Interviewer: The target is protease synthase and sporulation negative regulatory protein PAI 1.

Target sequence: MSIRKATKKDLSRIAEIYVFNNRMNYWPIFKDDGFSFGELQVVTMVDNYFGKDEILKNILVYDDGLIKGFIEMKEREICKIYVDTFFQSKGIGKELMEYVINDYDANNLWALEKNEKAISFYIKHGFKLTGEKKFEEGTTEYLVHLTR

Starting binder: MSDDDEKVIKAYEKLLKDIDEYYEKAMKSLIENGSSKEEREDIEEKRDILKKMAKYYISQLKKGEKISEEDKISLKNYMSYFIKYLIYIIKEN

Predicted complex (target, then binder):
Amino acid sequence: MSIRKATKKDLSRIAEIYVFNNRMNYWPIFKDDGFSFGELQVVTMVDNYFGKDEILKNILVYDDGLIKGFIEMKEREICKIYVDTFFQSKGIGKELMEYVINDYDANNLWALEKNEKAISFYIKHGFKLTGEKKFEEGTTEYLVHLTR
Amino acid sequence: MSDDDEKVIKAYEKLLKDIDEYYEKAMKSLIENGSSKEEREDIEEKRDILKKMAKYYISQLKKGEKISEEDKISLKNYMSYFIKYLIYIIKEN
């Protein structure tokens, strides 16, 4: 089985998957080089987020000899799910999603309103929009809530 | 600018040149083989982002700004992965 708990040795790879996915998702929309390529960095995400014990202990990775995706859980909430941009459309996201639905009873998440591909993916896995919205802190964007 | 930063800049410049060369060949192959518009747009977008990122890092290093070793290596690896993907597209046809 390719899905396992993350360890500290995985931190840089987890962070780079996150950073590059965010660059791919947000740079074409906002064209903000300073944020996307300056502020959003691998080392910063390791030091300020993923390296925290309470975060790392809740991360699962898809590892088949190379970590190609990860999911961060908080109880039954999916906090983050990302597949490396060069390994997408190979079923990795589906495997991660099915794993946490089955083993963590995952039942809710927040998604960027404008990220239609992500929302469609969640709907395919039984999630539905609740109608709740909140402002994503530090941005001009809204998050929408999905439950199953 | 350090000697290590100068080597990183040269590596990025070489990778940018390789991306331009292989991108043209890969896109020609995709068009000739009837690829979907979505596939071609995805590859174009990846190319644009990687080139912008590399140019941003080169500019910052020339100004003497610090970029972590992890971030410098990560960009190099993503550019290299993209080139390998472009080569795969070319060889598939």

Designer: All structures and binding effects here are computed predictions, with no experimental measurement behind them.

Interviewer: The first trial is K46G. In the binder's second helix, Lys46 lies against the target's Met24, Thr85 and Phe86. What happens?

Designer: Predicted affinity falls, so the starting design remains our reference. Glycine makes no lasting contact. Losing the long side chain probably uncovers that patch, and glycine may also loosen the helix.

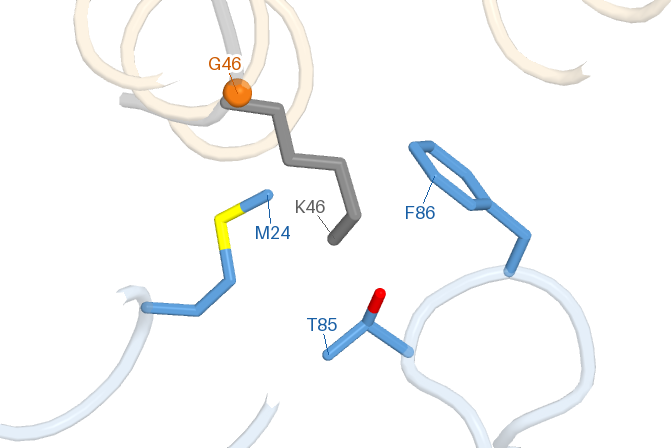
K46G beside target Met24, Thr85 and Phe86, with the old side chain gray, the new one orange and target residues blue. Throughout, dashed lines are the polar contacts of just the one model drawn; only those that persist from model to model count as bonds in the text.

Interviewer: In the third helix, Asp71 touches the target's Gln41 and Val42 and hydrogen-bonds to the backbone of Val42 and Val43. What about D71W?

Designer: Predicted affinity falls sharply. The binder's placement is too uncertain to read contacts from, but tryptophan cannot accept backbone hydrogen bonds as aspartate does.

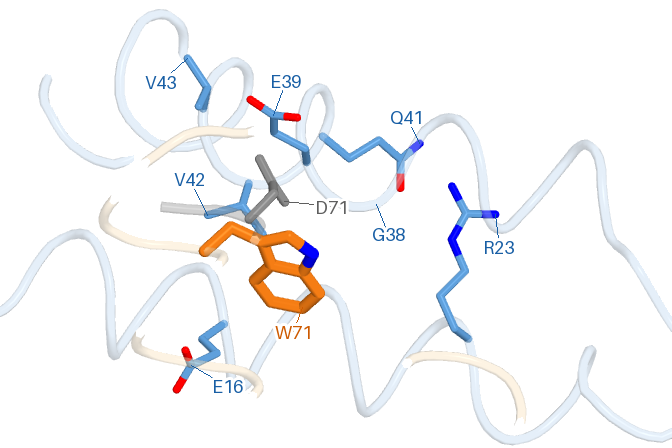
D71W near target Gln41, Val42 and Val43.

Interviewer: And a small polar residue there, D71S?

Designer: Again, a steep fall in predicted affinity. Serine hydrogen-bonds to the target's Gln41, but both backbone bonds disappear, suggesting that aspartate's reach and charge matter.

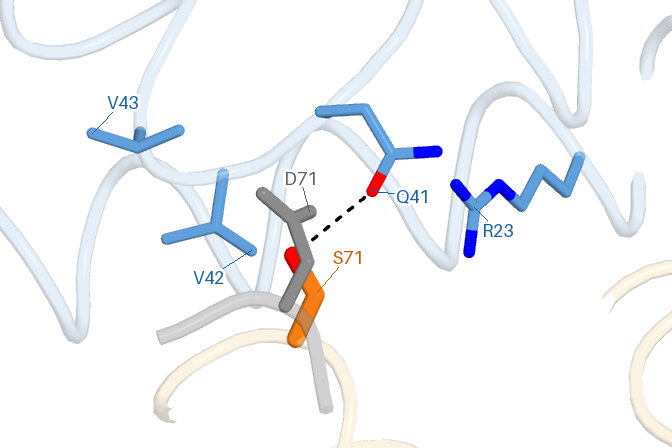
D71S with target Gln41, Val42 and Val43.

Interviewer: Next come M53F and Y57K together, in the second helix. Met53 touches target Phe20, Arg23 and Phe37, while Tyr57 hydrogen-bonds to Arg23 and rests on Phe37.

Designer: The pair makes predicted affinity fall. Phe53 loses the target's Phe20, and Lys57 trades tyrosine's contacts for a hydrogen bond to the Phe37 backbone. The fit around these rings may be poorer, but neither change can be singled out.

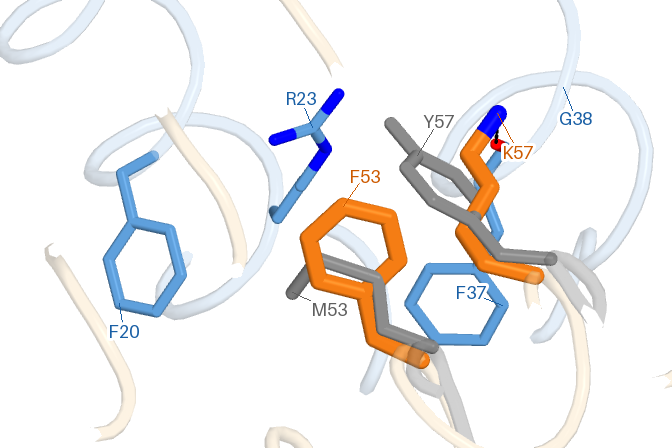
M53F and Y57K with target Phe20, Arg23 and Phe37.

Interviewer: Ser68, in a binder loop, touches the target's Val43. How does S68P fare?

Designer: Predicted affinity falls. Proline keeps Val43 and adds the target's Gln41, so the contacts don't explain it. Its rigid backbone may suit the loop poorly.

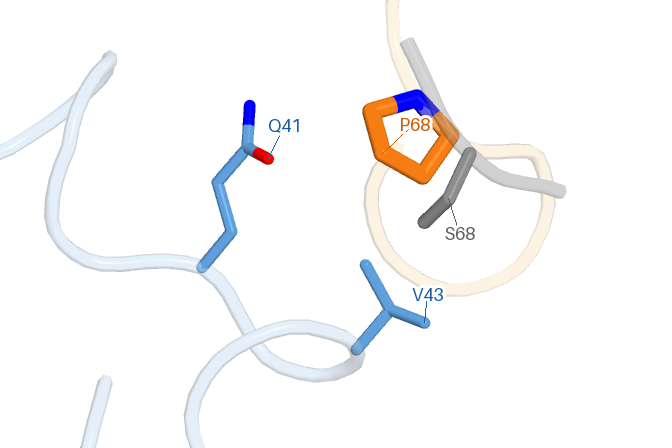
S68P beside target Gln41 and Val43.

Interviewer: Back in the second helix, Ile49 meets target Met24, Trp27 and Pro28. What does I49V do?

Designer: Predicted affinity rises, and this becomes the reference. Valine touches target Arg23, Met24 and Pro28, and the binder's Leu50 now reaches Met24. A smaller nonpolar side chain may let the helix settle more snugly.

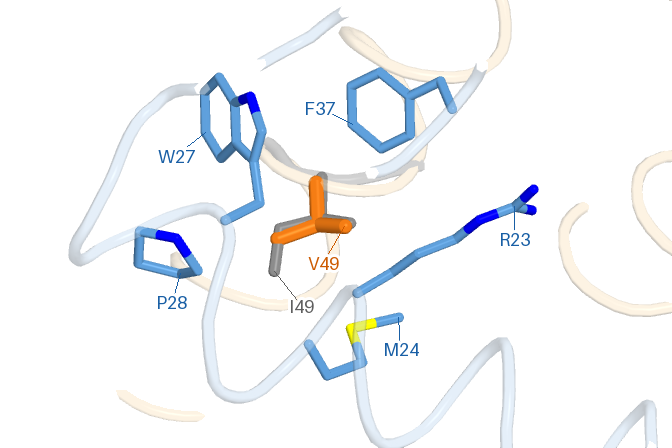
I49V among target Arg23, Met24, Trp27 and Pro28.

Interviewer: A turn along, Lys52 lies on the target's Trp27 and Phe37. And with K52Q?

Designer: Predicted affinity holds about steady, so Lys52 stays. Glutamine keeps both rings and hydrogen-bonds to target Asp33, while packing shifts nearby. The positive charge appears dispensable.

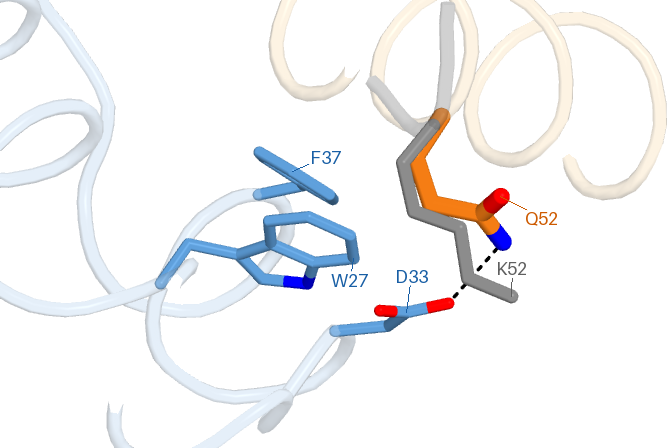
K52Q with target Trp27, Asp33 and Phe37.

Interviewer: What about Y81F in the third helix, where tyrosine touches the target's Phe86 and Phe87?

Designer: It brings a rise in predicted affinity and joins the reference. Both ring contacts persist, and the binder's Lys46 gains a hydrogen bond to target Thr85. This nonpolar patch plausibly prefers a ring without a hydroxyl.

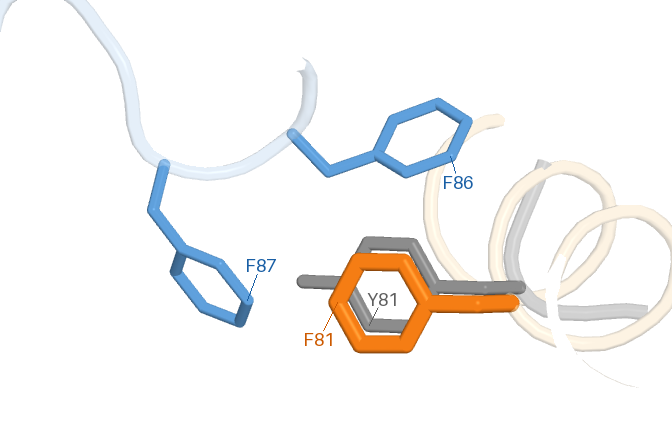
Y81F against target Phe86 and Phe87.

Interviewer: Now L50M with F81L. Leu50 touches target Met24, and Phe81 sits on those two phenylalanines.

Designer: Predicted affinity barely moves, and neither is kept. Leu81 holds both rings and Met50 adds target Phe86, but binder Lys46 and Tyr78 each lose a hydrogen bond. Gains and losses may cancel.

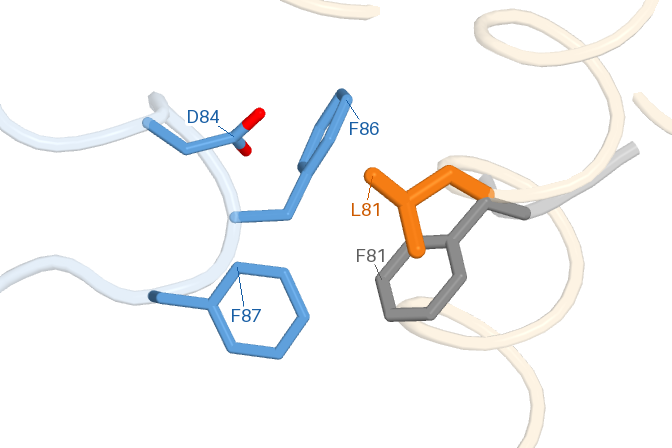
F81L beside target Phe86 and Phe87.

Interviewer: Val49 is in contact with target Arg23, Met24 and Pro28. What comes of V49S?

Designer: A large fall in predicted affinity. Serine retains only Met24. Compared with isoleucine and valine, it is probably too small and polar to fill the space.

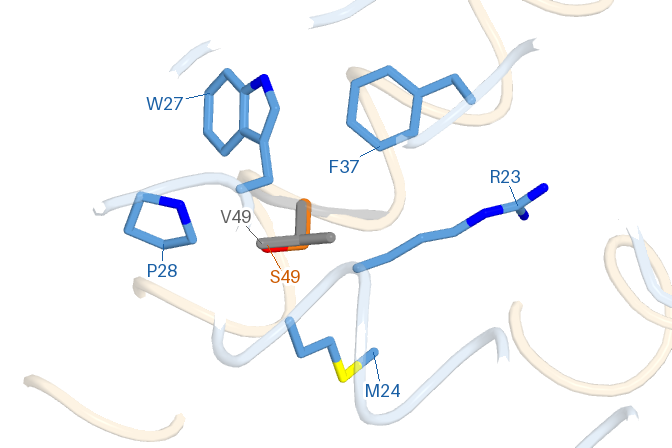
V49S near target Arg23, Met24 and Pro28.

Interviewer: The next change is Y78R, in the third helix. Tyr78 hydrogen-bonds to target Arg13 and Asp84 and lies against Glu16, Phe20, Asp84, Thr85 and Phe86.

Designer: Predicted affinity falls a long way. Arginine forms a salt bridge with Asp84 and still touches Phe20 and Phe86, but brings positive charge close to the target's Arg13. Repulsion and the missing ring likely outweigh the bridge.

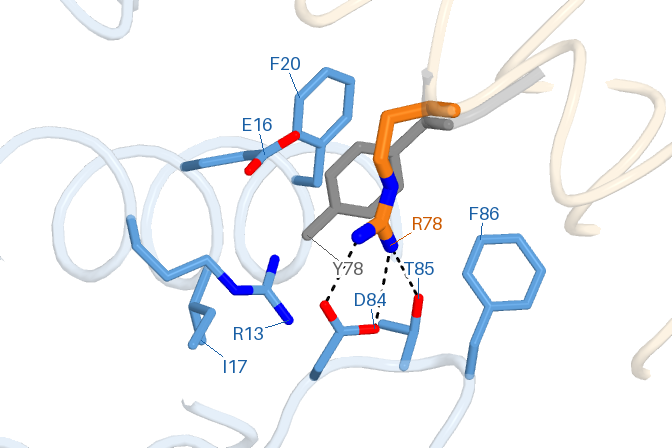
Y78R among target Arg13, Glu16, Phe20, Asp84 and Phe86.

Interviewer: What about E45I with E70L? Glu45, in the second helix, touches target Pro28. Glu70, in the third, hydrogen-bonds to target Ser12 and touches Val42.

Designer: Together they make predicted affinity rise, and both enter the reference. Ile45 covers the target's Met24 and Pro28, and Leu70 its Ser12, Val42 and Val43. Binder Lys52 also gains a salt bridge to target Asp33. Better nonpolar coverage is a likely cause, though the credit can't be divided.

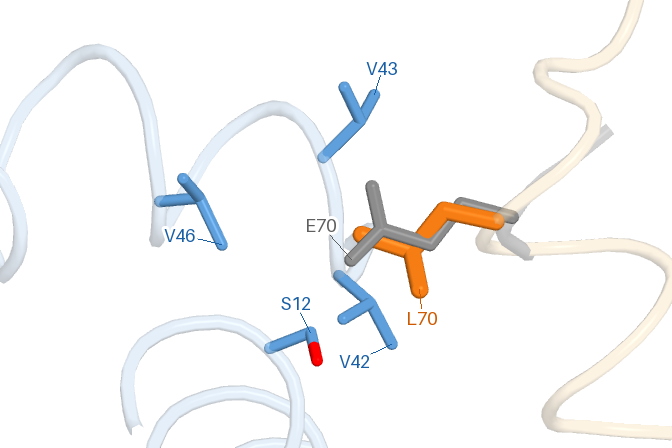
E70L with target Ser12, Val42 and Val43.

Interviewer: Then K46N with F82I. Lys46 touches target Met24, Thr85 and Phe86, hydrogen-bonding to Thr85, and the third helix's Phe82 also touches Phe86.

Designer: Here predicted affinity falls. Ile82 still meets Phe86, but Asn46 keeps only Met24. Lost reach would fit the glycine result, although either change could be responsible.

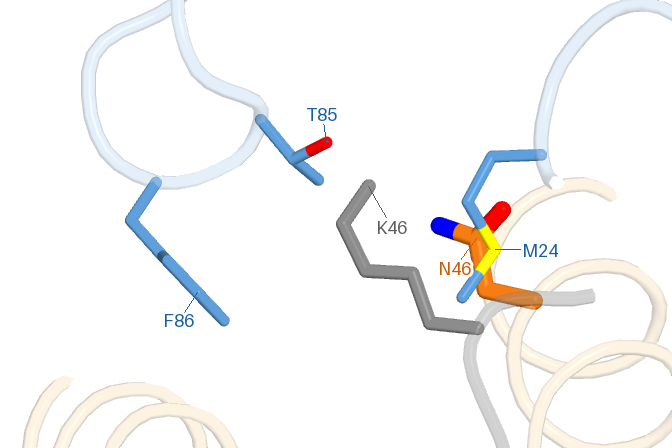
K46N near target Met24, Thr85 and Phe86.

Interviewer: How about D48N and Y56R, both in the second helix? Asp48 rests on target Trp27, and Tyr56 on Phe37 and Gly38.

Designer: Predicted affinity is essentially unchanged, so the reference stands. Asn48 only grazes Trp27, while Arg56 stays on Phe37 and hydrogen-bonds to its backbone. These positions may be tolerant, or the effects may offset each other.

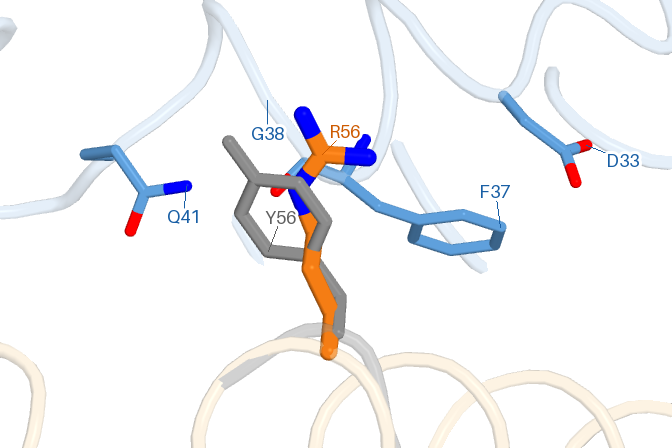
Y56R with target Asp33, Phe37 and Gly38.

Interviewer: And K46R with Y78P? Lys46 has its patch around target Thr85, and Tyr78 its packing and bonds to target Arg13 and Asp84.

Designer: The fall in predicted affinity is steep. Arg46 touches Met24 and bonds to the Thr85 backbone, while Pro78 retains only target Phe20. I suspect proline, which removes tyrosine's network and can distort a helix, but the pairing leaves that unproven.

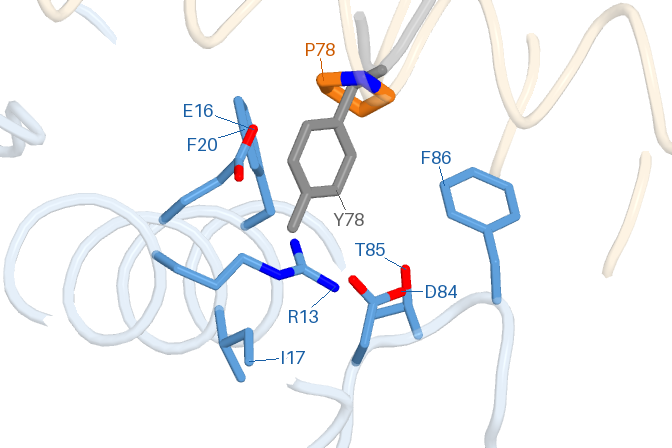
Y78P near target Arg13, Phe20, Asp84 and Phe86.

Interviewer: What does D71F do, replacing the aspartate that bonds to the backbone of target Val42 and Val43?

Designer: Predicted affinity falls. Phenylalanine merely brushes the target's Gln41 and, like serine, makes neither backbone bond, which again points to the carboxylate's importance.

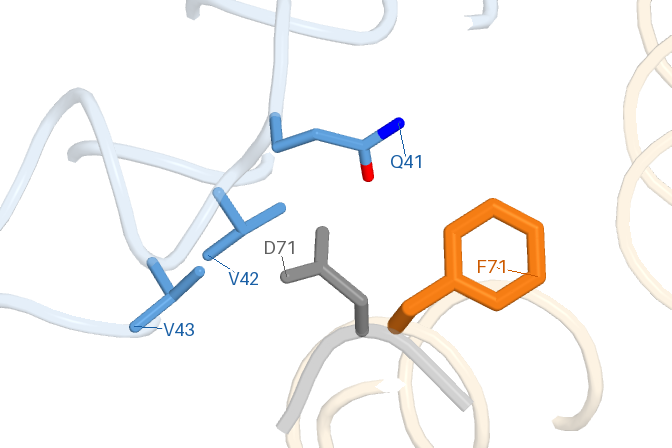
D71F beside target Gln41, Val42 and Val43.

Interviewer: Next door, Leu70 covers target Ser12, Val42 and Val43. What about L70R?

Designer: Predicted affinity stays about level, and leucine remains. Arginine keeps those contacts, adding a hydrogen bond to the Ser12 backbone and a salt bridge to target Glu16. Binder Ile45 loses its contacts, however, which may offset the gain.

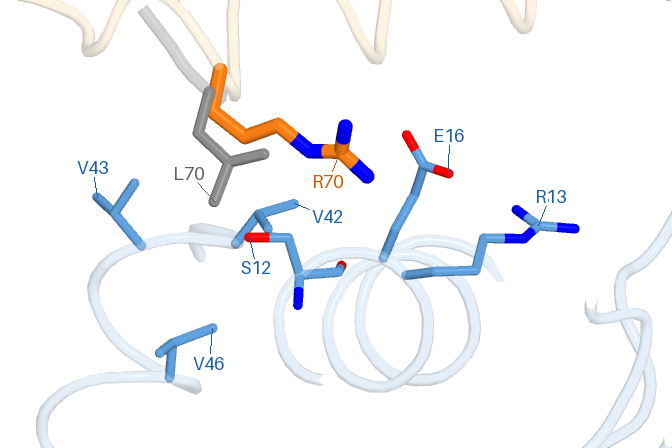
L70R with target Ser12, Glu16, Val42 and Val43.

Interviewer: Which design comes out best overall?

Designer: The reference carrying E45I, I49V, E70L and Y81F. Its predicted affinity rises far above the start, and its modelled interface is confident.

Final binder: MSDDDEKVIKAYEKLLKDIDEYYEKAMKSLIENGSSKEEREDIEIKRDVLKKMAKYYISQLKKGEKISELDKISLKNYMSFFIKYLIYIIKEN

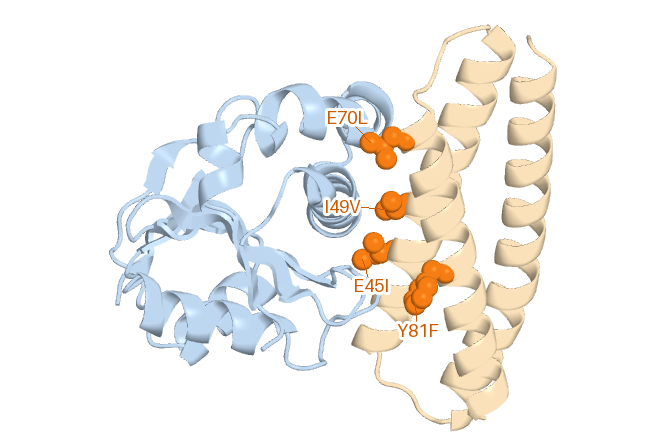
The whole final complex, with the target pale blue, the binder pale orange and side chains that differ from the start as orange spheres.

Interviewer: So what does this target want from a binder?

Designer: The predictions favor two anchors: Asp71, bonding to the backbone of target Val42 and Val43, and Tyr78, linking target Arg13 and Asp84 while lying on Phe20 and Phe86. Around them, they favor compact, nonpolar valine at binder position 49 against target Met24, phenylalanine over tyrosine at 81 against target Phe86 and Phe87, and lysine's reach at 46.

Ile45 and Leu70 are favored as a pair, though arginine serves about as well at 70, and 52 accepts glutamine. The models argue against replacing either anchor, placing positive charge beside target Arg13, and using glycine at binder position 46, serine at 49 or proline at 68.